# Reading a nanobody interface on SixA, substitution by substitution

The most distinctive feature of this site is an aspartate in a loop near the start of the target's chain. In the starting model, four nanobody side chains crowd around it: some suit its negative charge, and one shares it. The target is the phosphohistidine phosphatase SixA, from Actinomycetes, an enzyme that removes phosphate from histidine. The binder is a nanobody, a single antibody domain that makes most of its contacts through three loops, CDR1, CDR2 and CDR3.

Target sequence: MSTSDPDSRLLLVMRHGKAESNAARIDRERRLTDRGRSQAQLVGEYLRSQGVKLARVLVSDAARTRETWEHVAAQMPGLDAEVTFHEEIYAGGPSEVLELLHGSEDRHPVVMVVGHEPTVASLVARLADEESDAGSIAQARIGLPTGAMGVLSGALDDWRELREGSLTLHTIVRP

Starting nanobody: DVQLQASGGGSVQAGGSLRLSCVASQNIESFIDVGWYRQVPGSQRERVALIVPRRISYAGSVEGRFTISRDNAKNSIYLQMNNLKPEDSAVYYCRARYLNYYWGQGTQVTVSS

Backbone model:
Amino acid sequence: MSTSDPDSRLLLVMRHGKAESNAARIDRERRLTDRGRSQAQLVGEYLRSQGVKLARVLVSDAARTRETWEHVAAQMPGLDAEVTFHEEIYAGGPSEVLELLHGSEDRHPVVMVVGHEPTVASLVARLADEESDAGSIAQARIGLPTGAMGVLSGALDDWRELREGSLTLHTIVRP
Amino acid sequence: DVQLQASGGGSVQAGGSLRLSCVASQNIESFIDVGWYRQVPGSQRERVALIVPRRISYAGSVEGRFTISRDNAKNSIYLQMNNLKPEDSAVYYCRARYLNYYWGQGTQVTVSS
């Protein structure tokens, strides 16, 4: 069986947990609040409870997104994912994140992004097709709350096929 | 918990037809993927037919002979199998996926030459 005919690929797009508004002089060094850490833990518990097997995780290279991932991962014992950190997710927009996602391989059927507004909501809304959940689309157009995670899937033969309207947005999980 | 109940298997001569049914205990509209797989003893379970958003796909060996469909009102997934061959003999399993995979019990299909 060739990989050109696989199960749906899954994309999970998460906004970091709540961060301190005035905790650091430098934006990229802002850390999570206690609530932000709890939000990340709840997402991790959710992923574990659902039996999700993350294969690749792309994390923005900011303190709050790194800390968010740390707390998600802490709830997922036995996690065997390729985790990488990217300035492009911090400094860029949805096109830069999309380019990183195009680097995913056939061995990565479930990919997660941990990023920031407005990029993550814009990415979710851009990727969503006409079969997507209407309430979730409406939420993405407003913005993702802290700790929220969009769940998207598509019948992609290759991650390079990922483009506007190529995935179905099923829900936005809110901790 | 989600339960899937597969049925419709049986014995048929080569060239015959069978229709498999799979009834879900929950609304199947919530699943991302639904499909049929088959397995002969001593082999790995192989994909036969799959419905995902915006795509239906088949294994090459069954394309043109088998048709997968779903009926959301009846919470059912079907596999219409036409022009059956002895090599189609197997236990057939339905599967549904959201973030986890749920498998039905198998239903035996036996095609005699």

Numbering is sequential along each chain. The aspartate is the target's D7. The binder's R95 forms a salt bridge with it, Y37 and Y101 hydrogen-bond to it, and D33 sits close by with the same charge. More target acids, including D5, D129, E131 and D157, lie around the site, with a greasier patch at L10, Y46 and V52.

Every effect below comes from comparing a structure prediction model's interface scores, so structures and outcomes alike are computed, not measured. Whether any of these designs really binds is unknown. Each round starts from the parent, the best design so far.

## I32->V, D33->N, R97->Y

Does the I32->V, D33->N, R97->Y variant hold on to the target more tightly?

Seemingly not; its predicted grip loosens, and the parent stays. In CDR1, the parent's I32 packs on the target's S153 and H170, while D33 hydrogen-bonds to S8 but sits near the like-charged D7. In CDR3, R97 hydrogen-bonds to the backbone of S8. The variant gets no reliable pose, so its new contacts can't be read. Losing R97's bond may contribute, but the round can't separate the three.

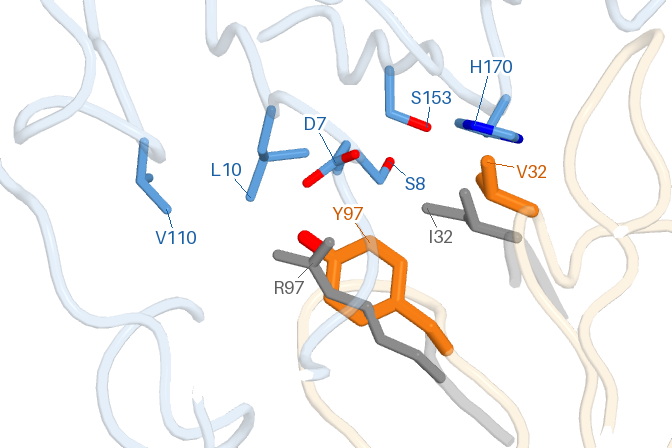
Binder substitutions R97->Y and I32->V, old side chains gray and new ones orange, near the target's D7, S8, S153 and H170 in blue. Throughout, dashed lines are the polar contacts of just the one model drawn; the discussion ignores those that don't recur across predictions.

## D33->Y, L99->S

I'm tempted to drop D33->Y with L99->S from the panel. Would that mean missing a better binder?

No, drop it; predicted binding declines, and the parent is unchanged. The parent's L99, in CDR3, lies against the target's L10, Y46, Q50 and V52. Serine is small and polar, so it probably can't fill that greasy role. D33->Y also removes the side chain that bonds to S8, and with no trustworthy pose for the variant, its share stays open.

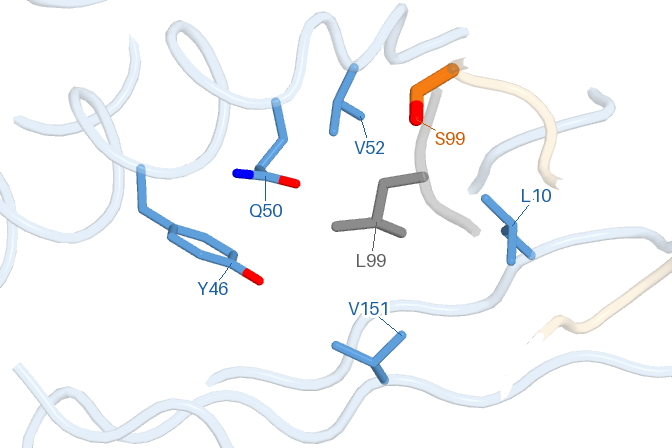
L99->S, laid onto the earlier design's pose, beside the target's L10, Y46, Q50 and V52.

## R54->S, R95->L

Judge the R54->S, R95->L variant: does predicted binding to the target drop?

Yes, it drops, and the parent holds its place. R54, in CDR2, makes a salt bridge with the target's D129, packs on D129 and E131, and hydrogen-bonds to the backbone of G165. R95, in CDR3, pairs with D7. Both replacements are uncharged, so the likely cost is lost attraction to target acids. The model offers no dependable view of what replaces it.

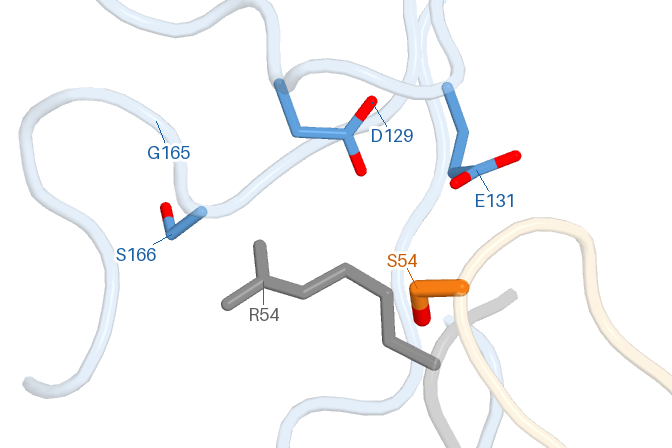
R54->S near the target's D129, E131, G165 and S166.

## R55->I, S57->N, L99->H, Y101->R

Pick the right word for the predicted binding of the R55->I, S57->N, L99->H, Y101->R variant: stronger or weaker?

Weaker, so the parent carries on. In CDR2, R55 forms a salt bridge with the target's D157 and also contacts A155, while S57 hydrogen-bonds to D5. In CDR3, L99 covers the greasy patch and Y101 bonds to D7. Isoleucine has no charge to offer D157, which may be part of the trouble. Four changes at once, and no settled pose, leave the blame shared.

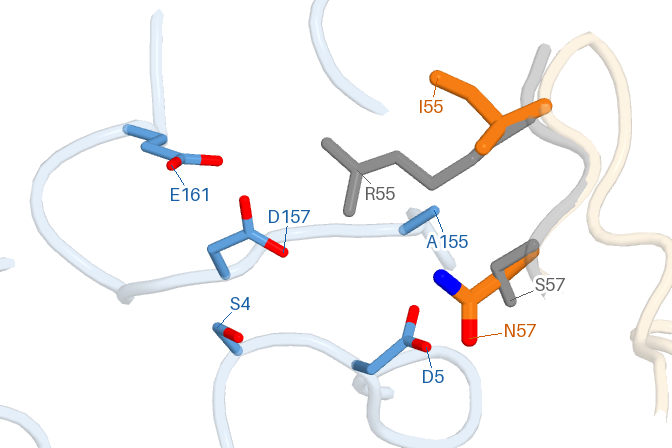
R55->I and S57->N, laid onto the earlier design's pose, near the target's D5, A155 and D157.

## R54->Y, R95->S, Y98->G

Does the R54->Y, R95->S, Y98->G variant hold on to the target more tightly?

Seemingly not; its predicted grip loosens by a large margin. The parent remains. R54 and R95 supply the salt bridges to the target's D129 and D7, and neither tyrosine nor serine carries the positive charge to rebuild them. That probably matters. Y98, in CDR3, makes only light contact with Y46, Q50, V151 and T171, so its part is harder to guess. The variant's own contacts are too uncertain to use.

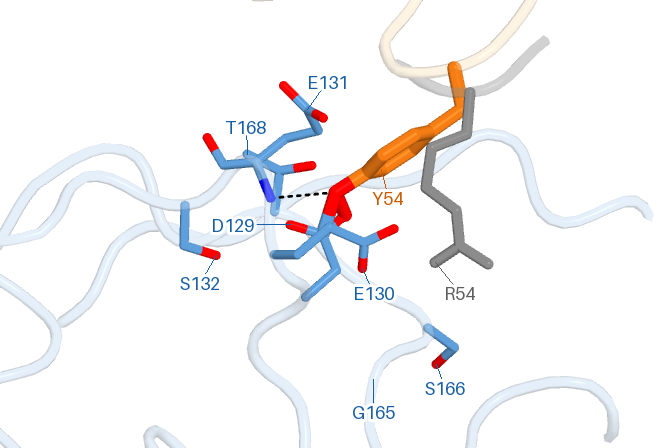
R54->Y near the target's D129, E130, E131 and T168.

## R54->I, N100->V

I'm tempted to drop R54->I with N100->V from the panel. Would that mean missing a better binder?

No, drop it; predicted binding declines, and the parent stays put. Isoleucine is bulky but uncharged, so it presumably can't replace R54's salt bridge with the target's D129. N100, in CDR3, packs on G51. What valine does there is unclear, because the model never commits to a pose.

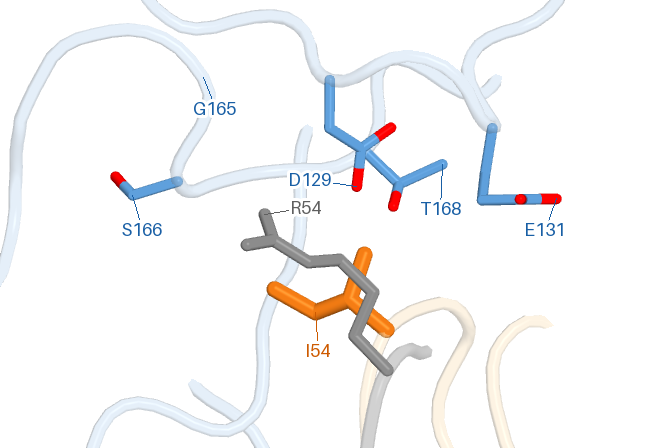
R54->I near the target's D129, E131, G165 and T168.

## D33->E, R55->Y, R95->K

Judge the D33->E, R55->Y, R95->K variant: does predicted binding to the target drop?

Yes, it drops, and the parent is kept. Two of these substitutions preserve charge: glutamate stays negative near the target's D7, and lysine stays positive where R95 pairs with it. R55->Y does not, and losing the charge that meets D157 is a plausible cost. Without a firm pose for the variant, that remains a guess.

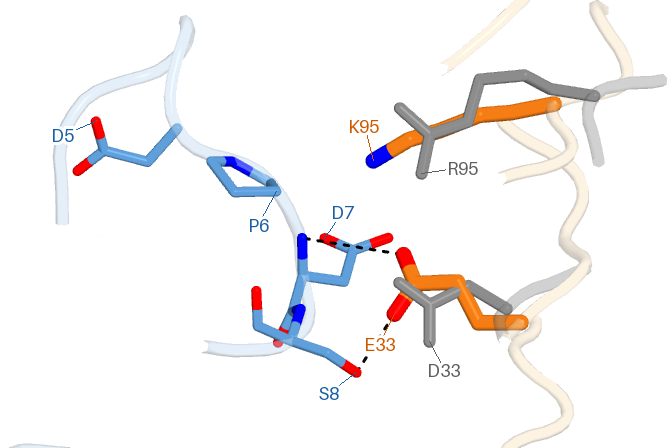
D33->E and R95->K near the target's D5, D7 and S8.

## E29->R, N100->R

Pick the right word for the predicted binding of the E29->R, N100->R variant: stronger or weaker?

Stronger, and this variant becomes the new parent. In CDR3, N100 packs on the target's G51; R100 keeps that contact and adds Q50. In CDR1, position 29 has no steady target contact before or after. Exchanging a negative charge for a positive one may still suit so acidic a surface, but the contacts don't show it, and the gain belongs to the pair.

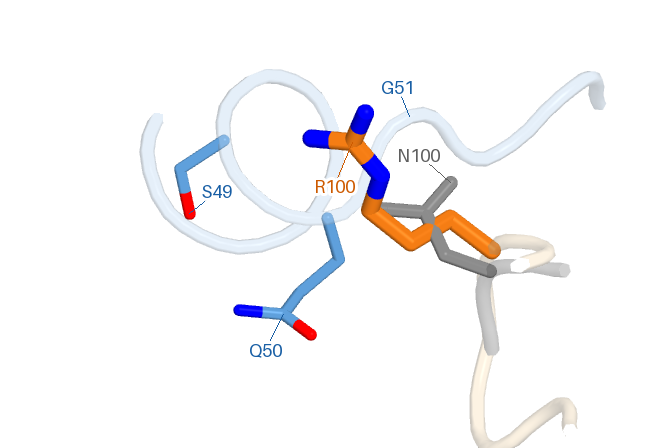
N100->R near the target's S49, Q50 and G51.

## V52->A, R97->Y

Does the V52->A, R97->Y variant hold on to the target more tightly?

Seemingly not; its predicted grip loosens greatly, so the parent stands. The binder's V52, in CDR2, packs on the target's A155, and R97 hydrogen-bonds to the backbone of S8. Removing the arginine side chain ends that bond, which may explain some of the fall. Alanine's effect can't be isolated, and no convincing pose emerges to help.

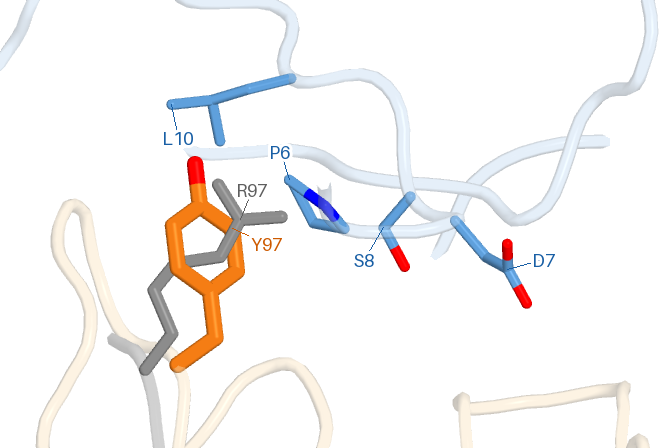
R97->Y near the target's P6, D7, S8 and L10.

## I32->Q, L99->V, R100->Y

I'm tempted to drop I32->Q, L99->V, R100->Y from the panel. Would that mean missing a better binder?

No, drop it; predicted binding declines sharply. The parent is retained. I32 packs on the target's S153 and H170, L99 on L10, Y46, Q50 and V52, and R100 on Q50 and G51. Glutamine is polar where isoleucine was greasy, and valine is smaller than leucine, so poorer packing is a fair inference. The variant's pose is too unsure to confirm it.

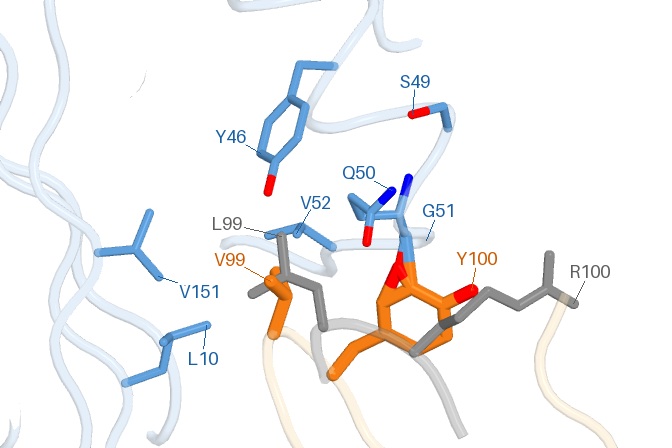
L99->V and R100->Y near the target's L10, Y46, Q50, G51 and V52.

## S30->Q, V34->M, Y98->L

Judge the S30->Q, V34->M, Y98->L variant: does predicted binding to the target drop?

No, it climbs, and this variant is the new parent. The whole pose shifts. In CDR1, Q30 now lightly meets the target's D133, H170 and T171, where S30 had no steady contact; M34 has none, like V34. L98 loses Y98's faint touches. Elsewhere, N27 gains a hydrogen bond to D133, and R29 packs on D133 and bonds to the backbone of E131. D33 gives up its bonds to S8 but also leaves the like-charged D7. Placing R29 among acids probably helps, though which substitution moves the pose is unknown.

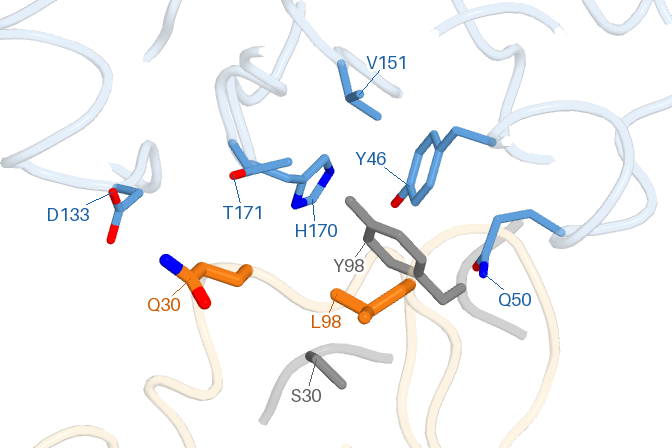
Y98->L and S30->Q near the target's Y46, Q50, D133, H170 and T171.

## R29->N, Q30->L, R100->L

Pick the right word for the predicted binding of the R29->N, Q30->L, R100->L variant: stronger or weaker?

Weaker, by a wide margin, so the parent continues. R29 now has a salt bridge with the target's E131, a side-chain bond to that residue's backbone and packing on D133; its own backbone bonds to H170. Asparagine is neutral, so the salt bridge is likely a real loss. Q30's light contacts and R100's packing on Q50 are disturbed too, in ways the model leaves unresolved.

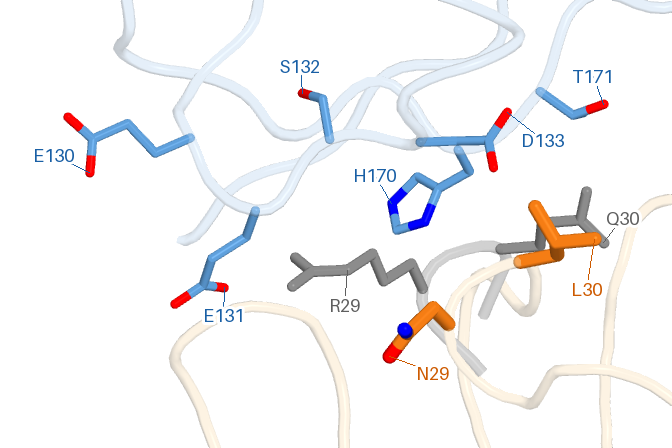
R29->N and Q30->L near the target's E131, D133, H170 and T171.

## N27->A, R54->W, S57->T

Does the N27->A, R54->W, S57->T variant hold on to the target more tightly?

Seemingly not; its predicted grip loosens heavily, and the parent survives. N27 hydrogen-bonds to the target's D133, R54 keeps its salt bridge with D129, and S57 no longer has a steady contact. Tryptophan brings size and aromaticity but no positive charge, a probable handicap beside D129. Alanine may cost something as well; the unsettled pose doesn't tell.

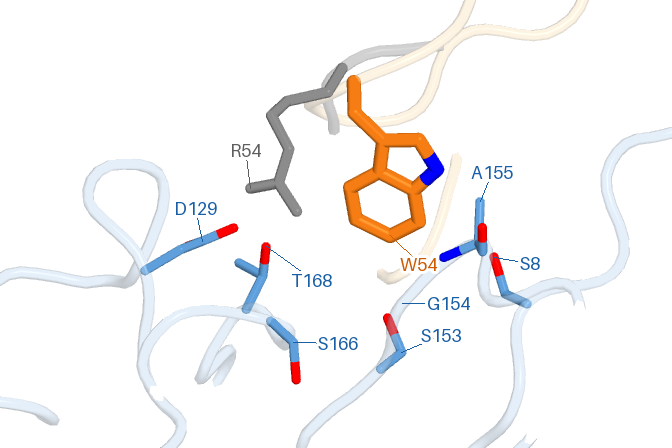
R54->W, laid onto the earlier design's pose, near the target's D129, A155, S166 and T168.

## V52->D, R100->T

I'm tempted to drop V52->D with R100->T from the panel. Would that mean missing a better binder?

No, drop it; predicted binding declines far below the parent, which stays. The binder's V52 only grazes the target's S8 and A155, while R100 packs on Q50. Aspartate adds a negative charge to a binder facing many acids, so repulsion is a reasonable suspicion. Threonine's shorter side chain may matter too, but no usable pose separates the two.

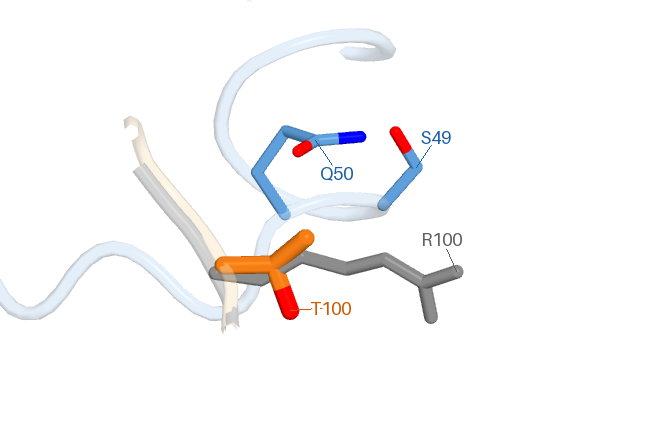
R100->T near the target's S49 and Q50.

## R29->I, F31->Y, L99->V

Judge the R29->I, F31->Y, L99->V variant: does predicted binding to the target drop?

Yes, it drops, and by a lot; the parent is untouched. Isoleucine can't form R29's salt bridge with the target's E131, a likely part of the loss. F31, in CDR1, reaches H170 through its backbone, and L99 still packs on L10, Y46, Q50 and V52. How tyrosine and valine fare there is hidden by an unreliable pose.

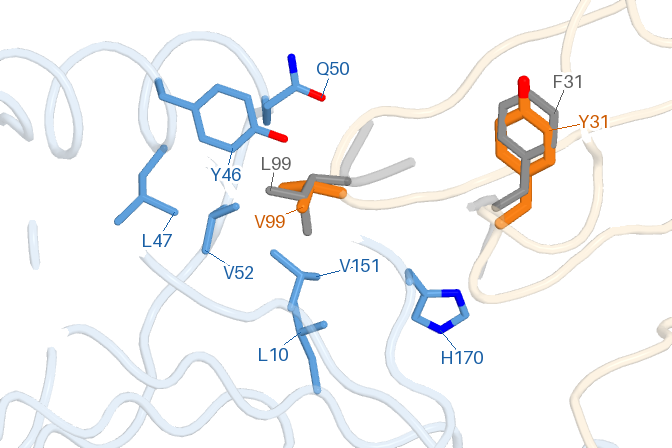
L99->V and F31->Y near the target's L10, Y46, Q50, V52 and H170.

## I32->V, D33->N, V52->G, R95->K

Pick the right word for the predicted binding of the I32->V, D33->N, V52->G, R95->K variant: stronger or weaker?

Stronger, and the variant replaces the parent. V32 keeps I32's packing on the target's S153 and H170 but gives up L10. D33 and R95 had no steady contacts in this parent; now N33 hydrogen-bonds to D5 and K95 forms a salt bridge with it. G52 just grazes P6 and D7. Trading D33's negative charge for a neutral side chain probably eases the approach to D5, but four substitutions share the credit.

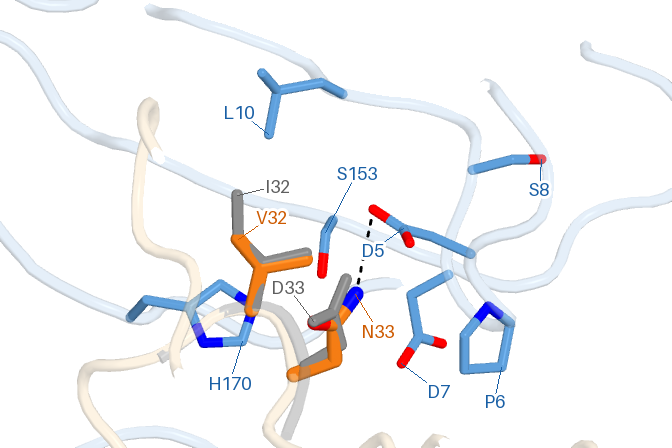
I32->V and D33->N near the target's D5, D7, L10, S153 and H170.

## The best design

That last variant is the overall best, predicted to bind far better than the starting nanobody.

Final nanobody: DVQLQASGGGSVQAGGSLRLSCVASQNIRQFVNMGWYRQVPGSQRERVALIGPRRISYAGSVEGRFTISRDNAKNSIYLQMNNLKPEDSAVYYCKARLLRYYWGQGTQVTVSS

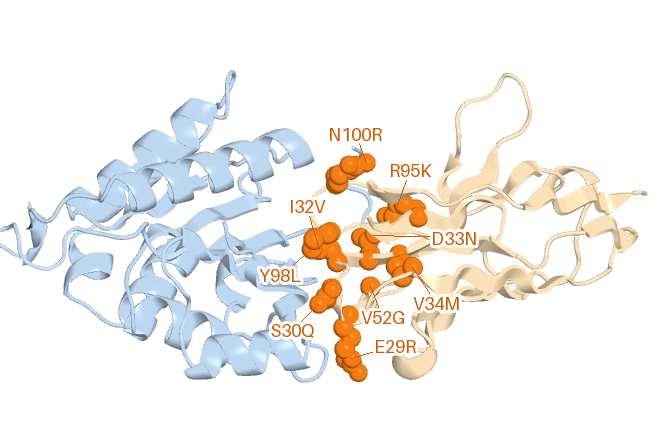
The whole final complex, target pale blue and binder pale orange, with side chains that differ from the start as orange spheres.

## What this target wants from a binder

Above all, the predictions favor positive charge facing the target's acids. In the final model, R29 meets E131, R54 meets D129 and E130, R55 meets D157, and K95 and R97 meet D5. Every neutral replacement tried at these positions sits in a losing combination, though never alone. Lysine at 95 appears in one losing round and one winning round, so its company or the parent matters.

L99 should stay large and greasy, against Y46, Q50 and V52: serine, histidine and valine all appear only in losing rounds. Position 32 accepts isoleucine or valine, while polar glutamine fares badly in company. At 100, arginine packing on Q50 is favored over the valine, tyrosine, leucine and threonine tried.

Small polar contacts complete the picture: N27 to D133, N33 to D5, Y101 to D5 and Y102 to Q50. Avoid adding negative charge near these acids; glutamate at 33 and aspartate at 52 both belong to losing combinations. Glycine at 52 is in the best design, so bulk there seems unnecessary. Because no substitution was tested alone, these are leanings of the model, best checked one change at a time.